# Replacement by Replacement: A Nanobody against an Anti-Sigma Regulatory Factor

The target is the anti-sigma regulatory factor (Ser/Thr protein kinase) from Sedimentibacter, and the binder is a nanobody; residues are numbered sequentially along each chain.

Target sequence: MTENFLKRYSFNIAANDFINAGKASSAIKGNLKSMGINAHIVRRIAIISYEAEINIVIHSLGGQLHCDLYHDRIVITSNDVGPGINDIEMAMTEGFSTAPESVRELGFGAGMGLPNMKKYSDDFKITSGSNGTEIVITIFL

Starting nanobody: QVQLVESGGALVQPGGSLRLSCAASGFTISTSILRWYRQAPGKEREWVAGMAAETGGTSYEDSVKGRFTISRDDARNTVYLQMNSLKPEDTAVYYCNVWTNGNYWGQGTQVTVSS

Here is the predicted structure of the unmutated complex.
């Protein structure tokens, strides 16, 4: 009935955890490489999962990141508990960022997250409100 | 399979308190995104509170901040909503929502605050 993934990698991402930022995406990259996934696909997923992870760290109150392997595709899903993205069209503009200056001084929040996720995906869906943001990205194998 | 069962809804006076429970089976809430919604008669369902369970991040709709608290009991696999300083406008059916392998909803519990 419900379509099941062959394998799921799941990560809980804490808000403002800049020390551990990037570890989930690095683990996704390593796991997919070890499974023999095509190098170009792994590169795209590494970029996408990193941007999704950083989005949760910088712009949310915490959430989860999933990487689901199917026989014909990989799906990256992020879901967070808020506060959401007020203007998705503006947020899709390269260079636009609402990150605080202190976060930017750490090298984060350059405004390339959502555009990069869409650029490297085969399908990109985003839903956002005060209850949080969900991003669902598909890359075909 | 996955079930969410809300309980604890009641009739209370303005200024009163209630604690709602949402018992989960078929998955572990400690690694889930947990949310409460409510729906007043004739209105659309609105979000009330959310929690990224493992990391502890919480969020609240503005009208309930400082009055409502989302929490969980991992041993009982149960989500709670503590509601204090209740107002007539809090009258609604309250729904538990859990995001994990899918997006699951309970059947709701009625809260009535009579003035």
């Amino acid at each position: 009935m419900t379509e099941n993934f062959l394998k799921r990698y799941s990560f809980n991402i804490a808000a403002n955890d800049f020390i551990n930022a990037g570890k989930a995406s690095s683990a996704i990259k390593g796991n997919l490489k070890s499974m023999g996934i095509n190098a170009h696909i792994v590169r795209r997923i590494a970029i996408i999962s990193y941007e999704a992870e950083i989005n949760i760290v910088i712009h949310s109150l915490g959430g989860q990141l999933h990487c689901d392997l199917y026989h014909d595709r990989i799906v990256i899903t992020s879901n967070d508990v808020g506060p959401g993205i007020n203007d998705i069209e503006m947020a899709m503009t390269e260079g636009f960022s609402t990150a605080p200056e202190s976060v930017r001084e750490l090298g984060f929040g350059a405004g390339m997250g959502l555009p990069n996720m869409k650029k490297y995906s085969d399908d990109f869906k985003i839903t956002s409100g005060s209850n949080g943001t969900e991003i669902v990205i598909t890359i075909f194998l | 399979q996955v079930q969410l069962v809300e309980s604890g809804g009641a009739l209370v006076q303005p200024g009163g308190s209630l604690r709602l429970s949402c018992a989960a089976s078929g998955f572990t809430i400690s690694t889930s995104i947990l949310r409460w919604y409510r729906q007043a008669p004739g209105k659309e369902r609105e979000w009330v509170a959310g929690m990224a369970a493992e990391t502890g991040g919480t969020s609240y709709e503005d009208s309930v901040k400082g009055r409502f608290t989302i929490s969980r009991d991992d041993a009982r696999n149960t989500v709670y909503l503590q509601m204090n300083s209740l107002k007539p406008e809090d009258t609604a059916v309250y729904y538990c929502n859990v995001w994990t392998n899918g997006n699951y909803w309970g059947q709701g519990t009625q809260v009535t605050v009579s003035s």

Every structure here is a computed model, and every change in binding is a model's prediction, not something seen in an experiment.

## Thr58 to Val with Ser59 to Asn

Problem: In the starting design, the first parent, the binder's Thr58 only grazes the target's Leu61. Its neighbor Ser59, also in CDR2, hydrogen-bonds through its side chain to the backbone of the target's Val81. Can I order Thr58 to Val plus Ser59 to Asn without worrying about losing binding?

Solution: Yes, binding should improve, and by a large margin. Asn59 keeps the bond to Val81's backbone, adds one to the backbone of Ser130 and packs against Leu61. Val58 still only grazes Leu61. The longer amide side chain probably helps by reaching more of the target, though the pair is tested together. This variant becomes the parent.

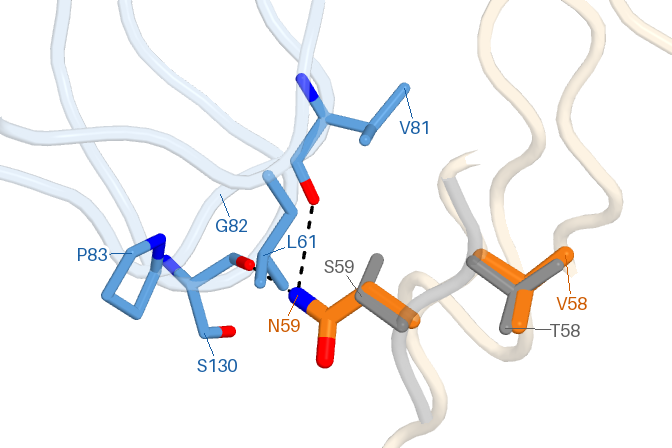
Close-up of Thr58 to Val and Ser59 to Asn, with old side chains gray, new ones orange and target residues Leu61, Val81, Gly82, Pro83 and Ser130 blue. Here and below, any dashes link polar atoms that lie close in one sampled model; only those that persist from model to model count as bonds in the text.

## Trp99 to Thr

Problem: Trp99, in the binder's CDR3, packs over the target's Gln64, His66, Thr77 and Asn79 and hydrogen-bonds to Glu134. Claim: the Trp99 to Thr variant and the parent bind the target about equally. True or false?

Solution: True, about equally, according to the prediction. That is surprising, because Thr99 merely brushes Asn79 and Glu134, and the binder's Arg35 also loses its bond to Asn79. Ile33 gains packing on Val81, but the contacts do not really explain the tie. The parent stays, with Trp99 in place.

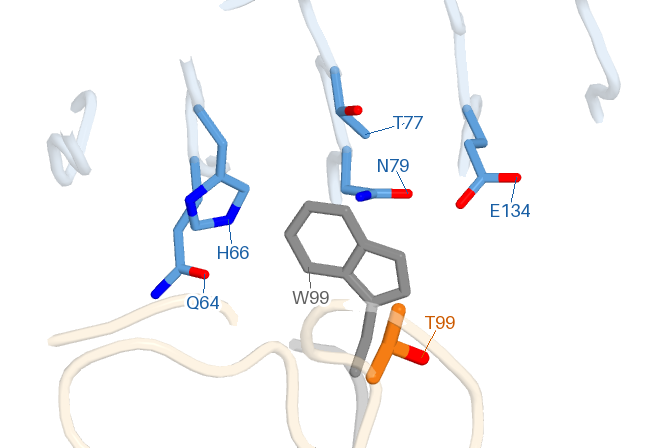
Close-up of Trp99 to Thr, with target residues Gln64, His66, Thr77, Asn79 and Glu134.

## Gly50 to Tyr with Thr100 to Asp

Problem: Gly50, in CDR2, lightly touches the target's Val81. Thr100, in CDR3, makes slight contact with Arg8 and His66. If Gly50 to Tyr and Thr100 to Asp went into the binder, would the complex with the target be more or less stable?

Solution: Less stable, by a large predicted margin. The model cannot settle on a way for this variant to dock, so there are no new contacts to read. Tyr is far bulkier than Gly and may not fit beside Val81, but the pair does not show which replacement does the harm. The parent is unchanged.

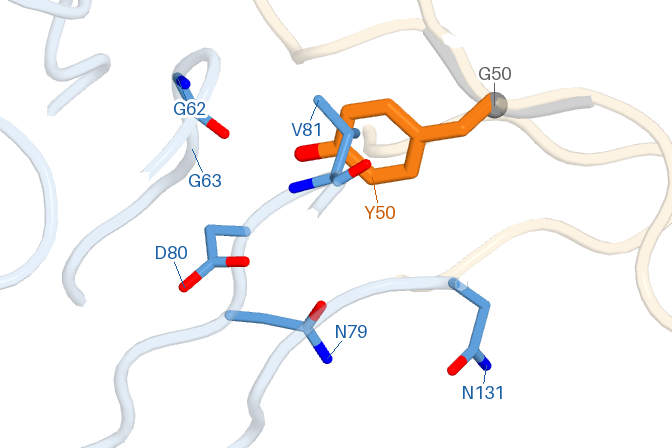
Close-up of Gly50 to Tyr, the variant laid onto the earlier design's pose, with target residues Gly62, Gly63, Asn79, Asp80, Val81 and Asn131.

## Thr31 to Gln with Thr100 to His

Problem: Thr31, in CDR1, uses its backbone to hydrogen-bond to the target's Gln64, leaving its side chain without a listed contact. Thr100 only skims Arg8 and His66. Is binding gained or reduced with Thr31 to Gln plus Thr100 to His?

Solution: Gained, the model predicts, by a plain margin. Gln31 keeps the backbone bond to Gln64 and adds a side-chain bond to the target's Asn12. His100 packs on His66, while Trp99 gives up its packing on Gln64. A longer polar side chain and an aromatic ring plausibly add contact where Thr offers little; their separate shares are unknown. Both replacements carry forward in the new parent.

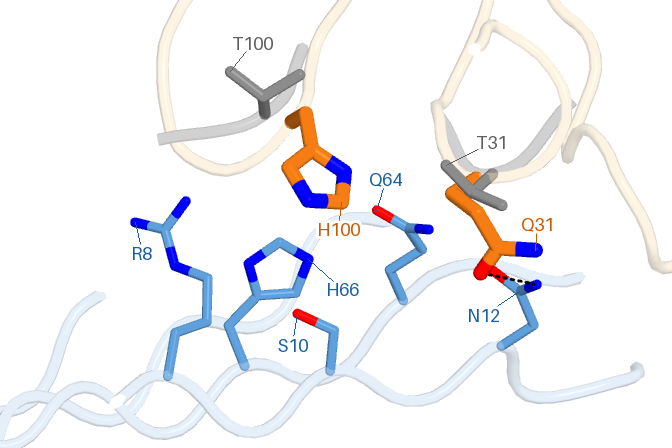
Close-up of Thr31 to Gln and Thr100 to His, with target residues Arg8, Ser10, Asn12, Gln64 and His66.

## Gln31 to Pro with Gly57 to Thr

Problem: Gln31 now bonds to the target's Asn12 through its side chain and to Gln64 through its backbone. Gly57, in CDR2, lightly touches Leu61 and Val81. Can I order Gln31 to Pro with Gly57 to Thr without worrying about losing binding?

Solution: No, binding likely drops, and far. The predicted complex has no dependable arrangement. Pro has no polar side chain with which to replace Gln31's bond to Asn12, which may contribute, but Gly57 changes too and the blame cannot be divided. The parent stays.

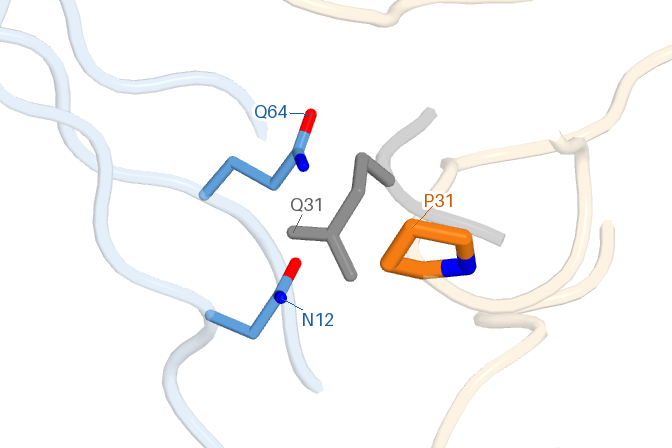
Close-up of Gln31 to Pro, with target residues Asn12 and Gln64.

## Ile33 to Leu

Problem: Ile33, in CDR1, packs on the target's Gly63, Gln64 and Asn79. Claim: the Ile33 to Leu variant and the parent bind the target about equally. True or false?

Solution: False; the variant is predicted to bind better, by a plain margin. Leu33 keeps all three contacts and extends its packing to Asp80 and Val81. Nearby, the binder's Glu54 packs on Asn12 and Trp99 packs on Gln64 again. Leu and Ile are equally greasy and equal in size, so the likely gain is in how the differently branched side chain fits. Leu33 joins the parent.

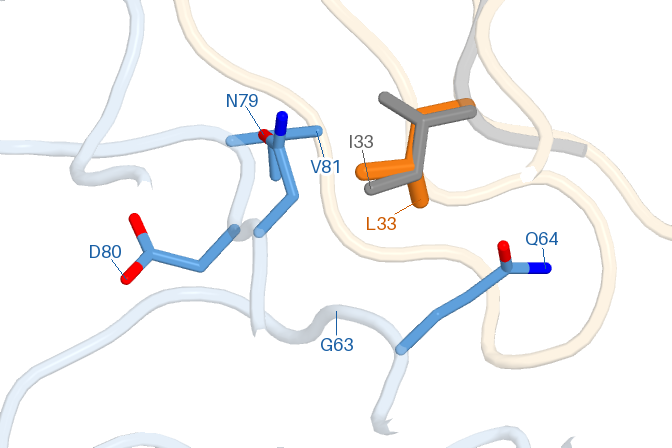
Close-up of Ile33 to Leu, with target residues Gly63, Gln64, Asn79, Asp80 and Val81.

## Asn59 to His

Problem: Asn59 packs on the target's Leu61 and hydrogen-bonds to the backbones of Val81 and Ser130. If Asn59 to His went into the binder, would the complex with the target be more or less stable?

Solution: Less stable, and the predicted loss is large. His59 packs on Leu61 and Pro83 but makes neither backbone bond. The whole binder shifts, and contacts from Gln31 to Asn12, Glu54 to Asn12 and Thr55 to Ala14 disappear. The bulkier ring probably cannot take Asn's place without disturbing its surroundings. Asn59 stays in the parent.

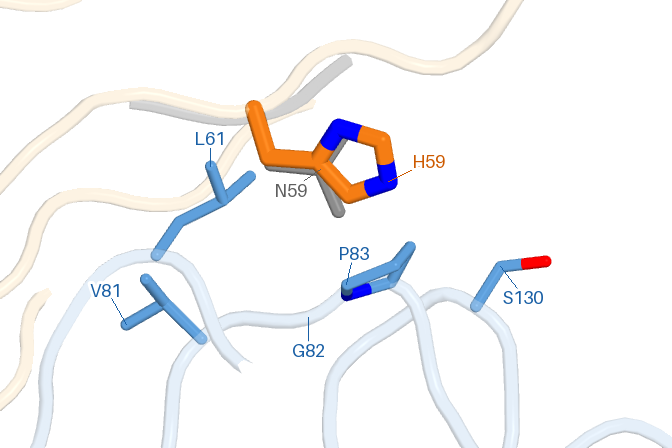
Close-up of Asn59 to His, with target residues Leu61, Val81, Gly82, Pro83 and Ser130.

## Gly57 to Lys with Asn101 to Glu

Problem: Gly57 lightly touches the target's Leu61 and Val81. Asn101, in CDR3, packs on Arg8 and His66 and hydrogen-bonds to Asp68. Is binding gained or reduced with Gly57 to Lys plus Asn101 to Glu?

Solution: Reduced, by a large predicted margin, with no trustworthy docked structure. Glu101 would bring a negative charge towards the negative Asp68, a possible source of repulsion, although positive Arg8 is also close. With Lys57 present as well, that remains a tentative reading. The parent is unchanged.

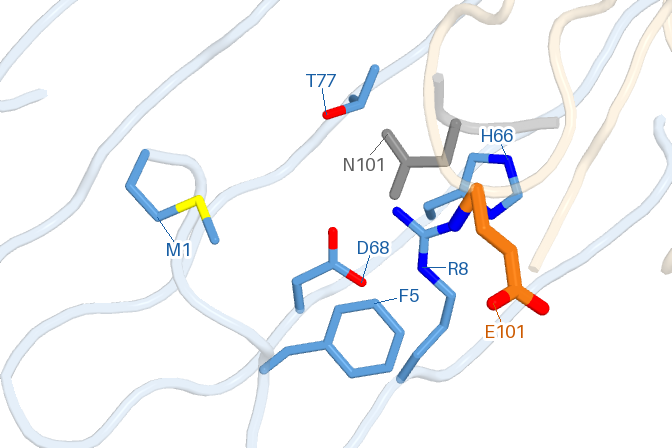
Close-up of Asn101 to Glu, with target residues Met1, Phe5, Arg8, His66, Asp68 and Thr77.

## Leu33 to Phe with Gly50 to Pro

Problem: Leu33 packs on the target's Gly63, Gln64, Asn79, Asp80 and Val81, while Gly50 makes slight contact with Val81. Can I order Leu33 to Phe with Gly50 to Pro without worrying about losing binding?

Solution: No, binding likely drops sharply. The model offers no reliable placement of the binder. Both new side chains are larger than those they replace, so crowding near Val81 is a reasonable suspicion, though neither is tested alone. The parent keeps Leu33 and Gly50.

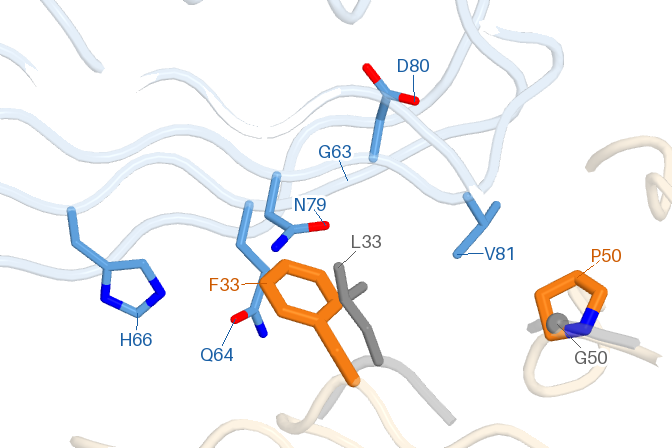
Close-up of Leu33 to Phe and Gly50 to Pro, the variant laid onto the earlier design's pose, with target residues Gly63, Gln64, His66, Asn79, Asp80 and Val81.

## Arg35 to His with Val58 to Ile

Problem: Arg35, in CDR1, hydrogen-bonds to the target's Asn79 and to the backbones of Asp80 and Asn131. Val58 only grazes Leu61. Claim: the variant with Arg35 to His and Val58 to Ile and the parent bind the target about equally. True or false?

Solution: False; the variant is predicted to bind far worse, and its position on the target is left unresolved. His is shorter than Arg and may not reach all three partners. Val58 to Ile is a smaller change, but its effect is not isolated. The parent stays.

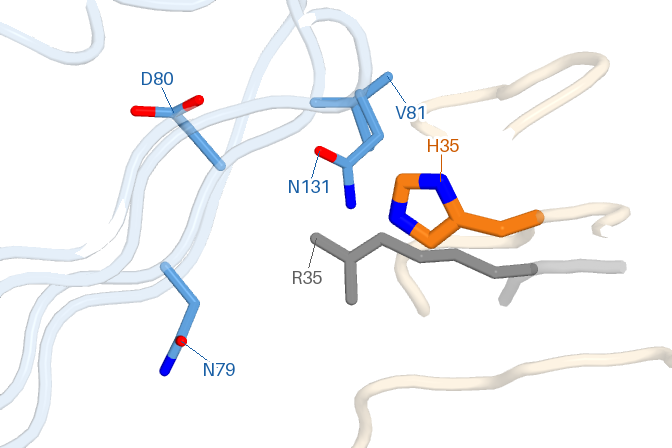
Close-up of Arg35 to His, with target residues Asn79, Asp80, Val81 and Asn131.

## Leu33 to Arg with Glu54 to Ser

Problem: Leu33 packs along the target from Gly63 and Gln64 to Asn79, Asp80 and Val81. Glu54, in CDR2, packs on Asn12. If Leu33 to Arg and Glu54 to Ser went into the binder, would the complex with the target be more or less stable?

Solution: Less stable, by a wide predicted margin, with no consistent interface to inspect. Arg33 puts a charge where a greasy side chain packs, which probably suits Val81 poorly. Ser54 is also smaller than Glu, so the loss may be shared. The parent is unchanged.

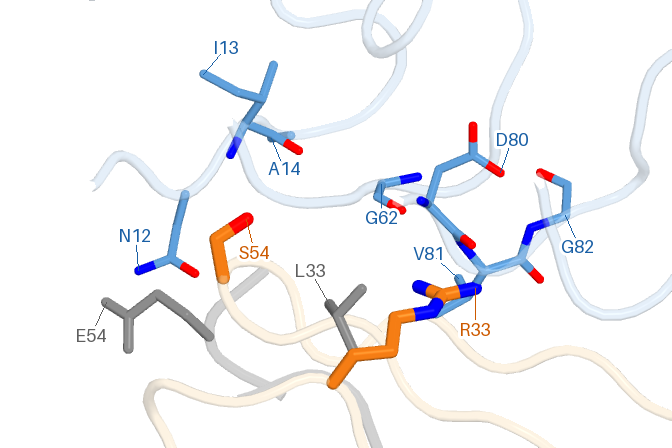
Close-up of Leu33 to Arg and Glu54 to Ser, the variant laid onto the earlier design's pose, with target residues Asn12, Ile13, Ala14, Gly62, Asp80, Val81 and Gly82.

## Arg35 to Pro with Glu54 to Asp

Problem: Arg35 holds the target's Asn79 and the backbones of Asp80 and Asn131 through hydrogen bonds. Glu54 packs on Asn12. Is binding gained or reduced with Arg35 to Pro plus Glu54 to Asp?

Solution: Reduced, and the predicted drop is large; no docked arrangement can be relied on. Pro's side chain cannot form hydrogen bonds, so Arg35's three would have no substitute. Asp54 keeps the charge of Glu on a shorter side chain, and its part is unknown. Arg35 and Glu54 remain in the parent.

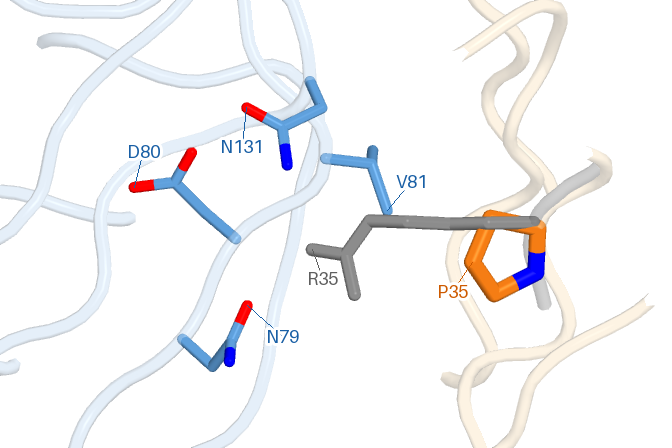
Close-up of Arg35 to Pro, the variant laid onto the earlier design's pose, with target residues Asn79, Asp80, Val81 and Asn131.

## Gly57 to Leu

Problem: Gly57 lightly touches the target's Leu61 and Val81. Can I order Gly57 to Leu without worrying about losing binding?

Solution: No, binding likely drops, again by a large margin. The model loses its grip on how the two proteins meet. As the only replacement, Leu57 accounts for the predicted loss. Its greasy character might seem welcome near Leu61, so its added bulk is the likelier problem. The parent keeps Gly57.

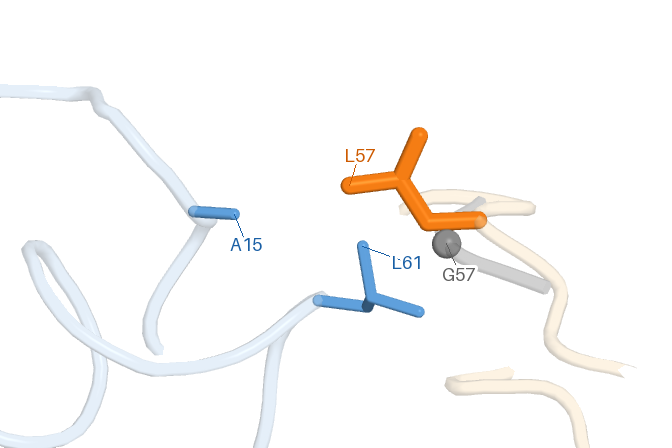
Close-up of Gly57 to Leu, with target residues Ala15 and Leu61.

## Arg35 to Lys with Thr55 to Met

Problem: Arg35 bonds to the target's Asn79 and to the backbones of Asp80 and Asn131. Thr55, in CDR2, packs on Ala14. Claim: the variant with Arg35 to Lys and Thr55 to Met and the parent bind the target about equally. True or false?

Solution: False; the variant is predicted to bind far worse. Lys35 keeps both backbone bonds and packs on Val81, but loses Asn79. Met55 packs on Asn12, Ile13 and Ala14, more than Thr55 does. Elsewhere, Asn101 gains a bond to Arg8 but loses His66 and Asp68. Lys keeps the positive charge, so charge alone probably does not suffice at position 35. Even so, these contacts do not fully explain so large a drop. The parent stays.

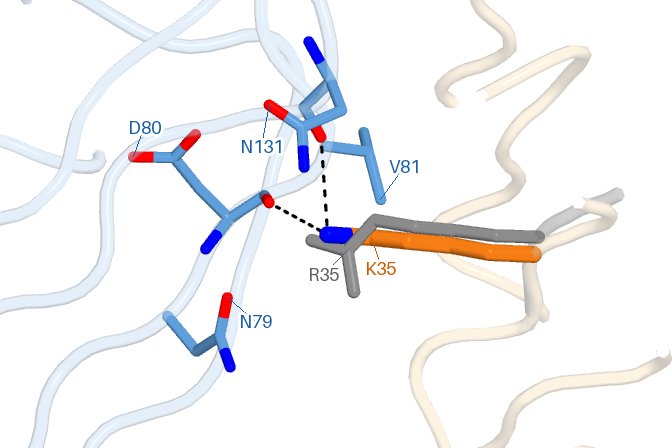
Close-up of Arg35 to Lys, with target residues Asn79, Asp80, Val81 and Asn131.

## Thr55 to Ile with Asn59 to Ser

Problem: Thr55 packs on the target's Ala14. Asn59 packs on Leu61 and bonds to the backbones of Val81 and Ser130. If Thr55 to Ile and Asn59 to Ser went into the binder, would the complex with the target be more or less stable?

Solution: Less stable, by a large predicted margin. Ser59 keeps only the Val81 backbone bond, and Ile55 hardly meets Ala14. Gln31 loses its bond to Asn12, and Asn101 its packing on His66. Ser's shorter side chain likely gives up part of Asn's reach, but Ile55 may share the blame. The parent is unchanged.

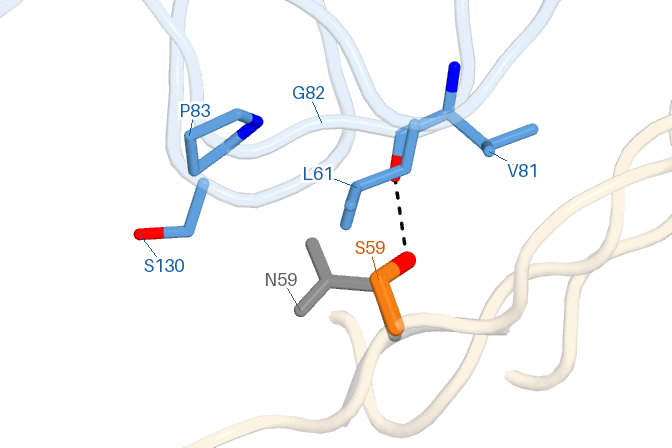
Close-up of Asn59 to Ser, with target residues Leu61, Val81, Gly82, Pro83 and Ser130.

## Arg35 to Asn with Gly102 to Arg

Problem: Arg35 makes its three hydrogen bonds to the target's Asn79, Asp80 and Asn131. Gly102, in CDR3, has no lasting contact with the target. Is binding gained or reduced with Arg35 to Asn plus Gly102 to Arg?

Solution: Reduced, by a large predicted margin, with no firm binding arrangement. Asn is polar but much shorter than Arg, so it may fail to span the same partners. Arg102 adds bulk and charge at a second site, which leaves the cause open. The parent stays.

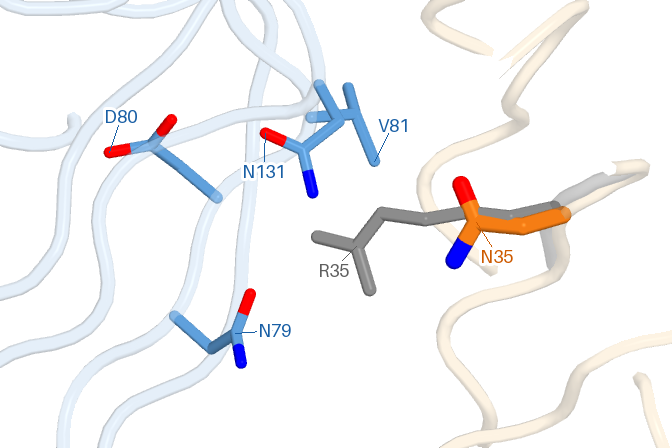
Close-up of Arg35 to Asn, the variant laid onto the earlier design's pose, with target residues Asn79, Asp80, Val81 and Asn131.

## The best design

The best design overall is the Ile33 to Leu variant. It differs from the start by Thr31 to Gln, Ile33 to Leu, Thr58 to Val, Ser59 to Asn and Thr100 to His, and is predicted to bind far better than the start.

Final nanobody: QVQLVESGGALVQPGGSLRLSCAASGFTISQSLLRWYRQAPGKEREWVAGMAAETGGVNYEDSVKGRFTISRDDARNTVYLQMNSLKPEDTAVYYCNVWHNGNYWGQGTQVTVSS

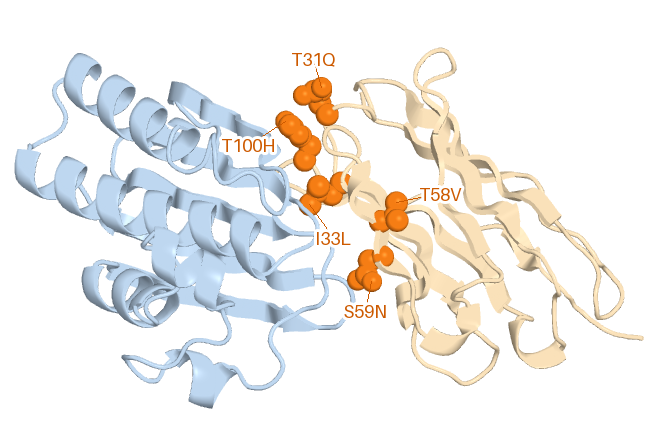
The whole final complex, with the target pale blue, the binder pale orange and the side chains that differ from the start shown as orange spheres.

## What this target wants from a binder

The predictions favor a greasy side chain of the right shape at binder position 33, facing the target's Gly63, Gln64, Asn79, Asp80 and Val81. Leu beats Ile in a direct comparison; Phe and Arg fare badly, though only in pairs.

They also favor Asn at position 59, where it packs on Leu61 and bonds to the backbones of Val81 and Ser130. His alone is much worse, and Ser does worse in paired tests.

Arg35 looks important for its bonds to Asn79, Asp80 and Asn131. His, Pro, Lys and Asn all accompany large predicted losses, but always beside another replacement.

Gln31 and His100 are favored together, for a polar reach to Asn12 and an aromatic contact with His66. Trp99 makes many contacts, yet Thr scores as its equal in an earlier parent, so its importance is unsettled.

The clearest thing to avoid is bulk at Gly57: Leu alone is predicted to be very costly, and pairs with Thr or Lys there also fail. Larger residues at Gly50 and a negative charge at Asn101 look risky too, with less certainty because each is tested only in company.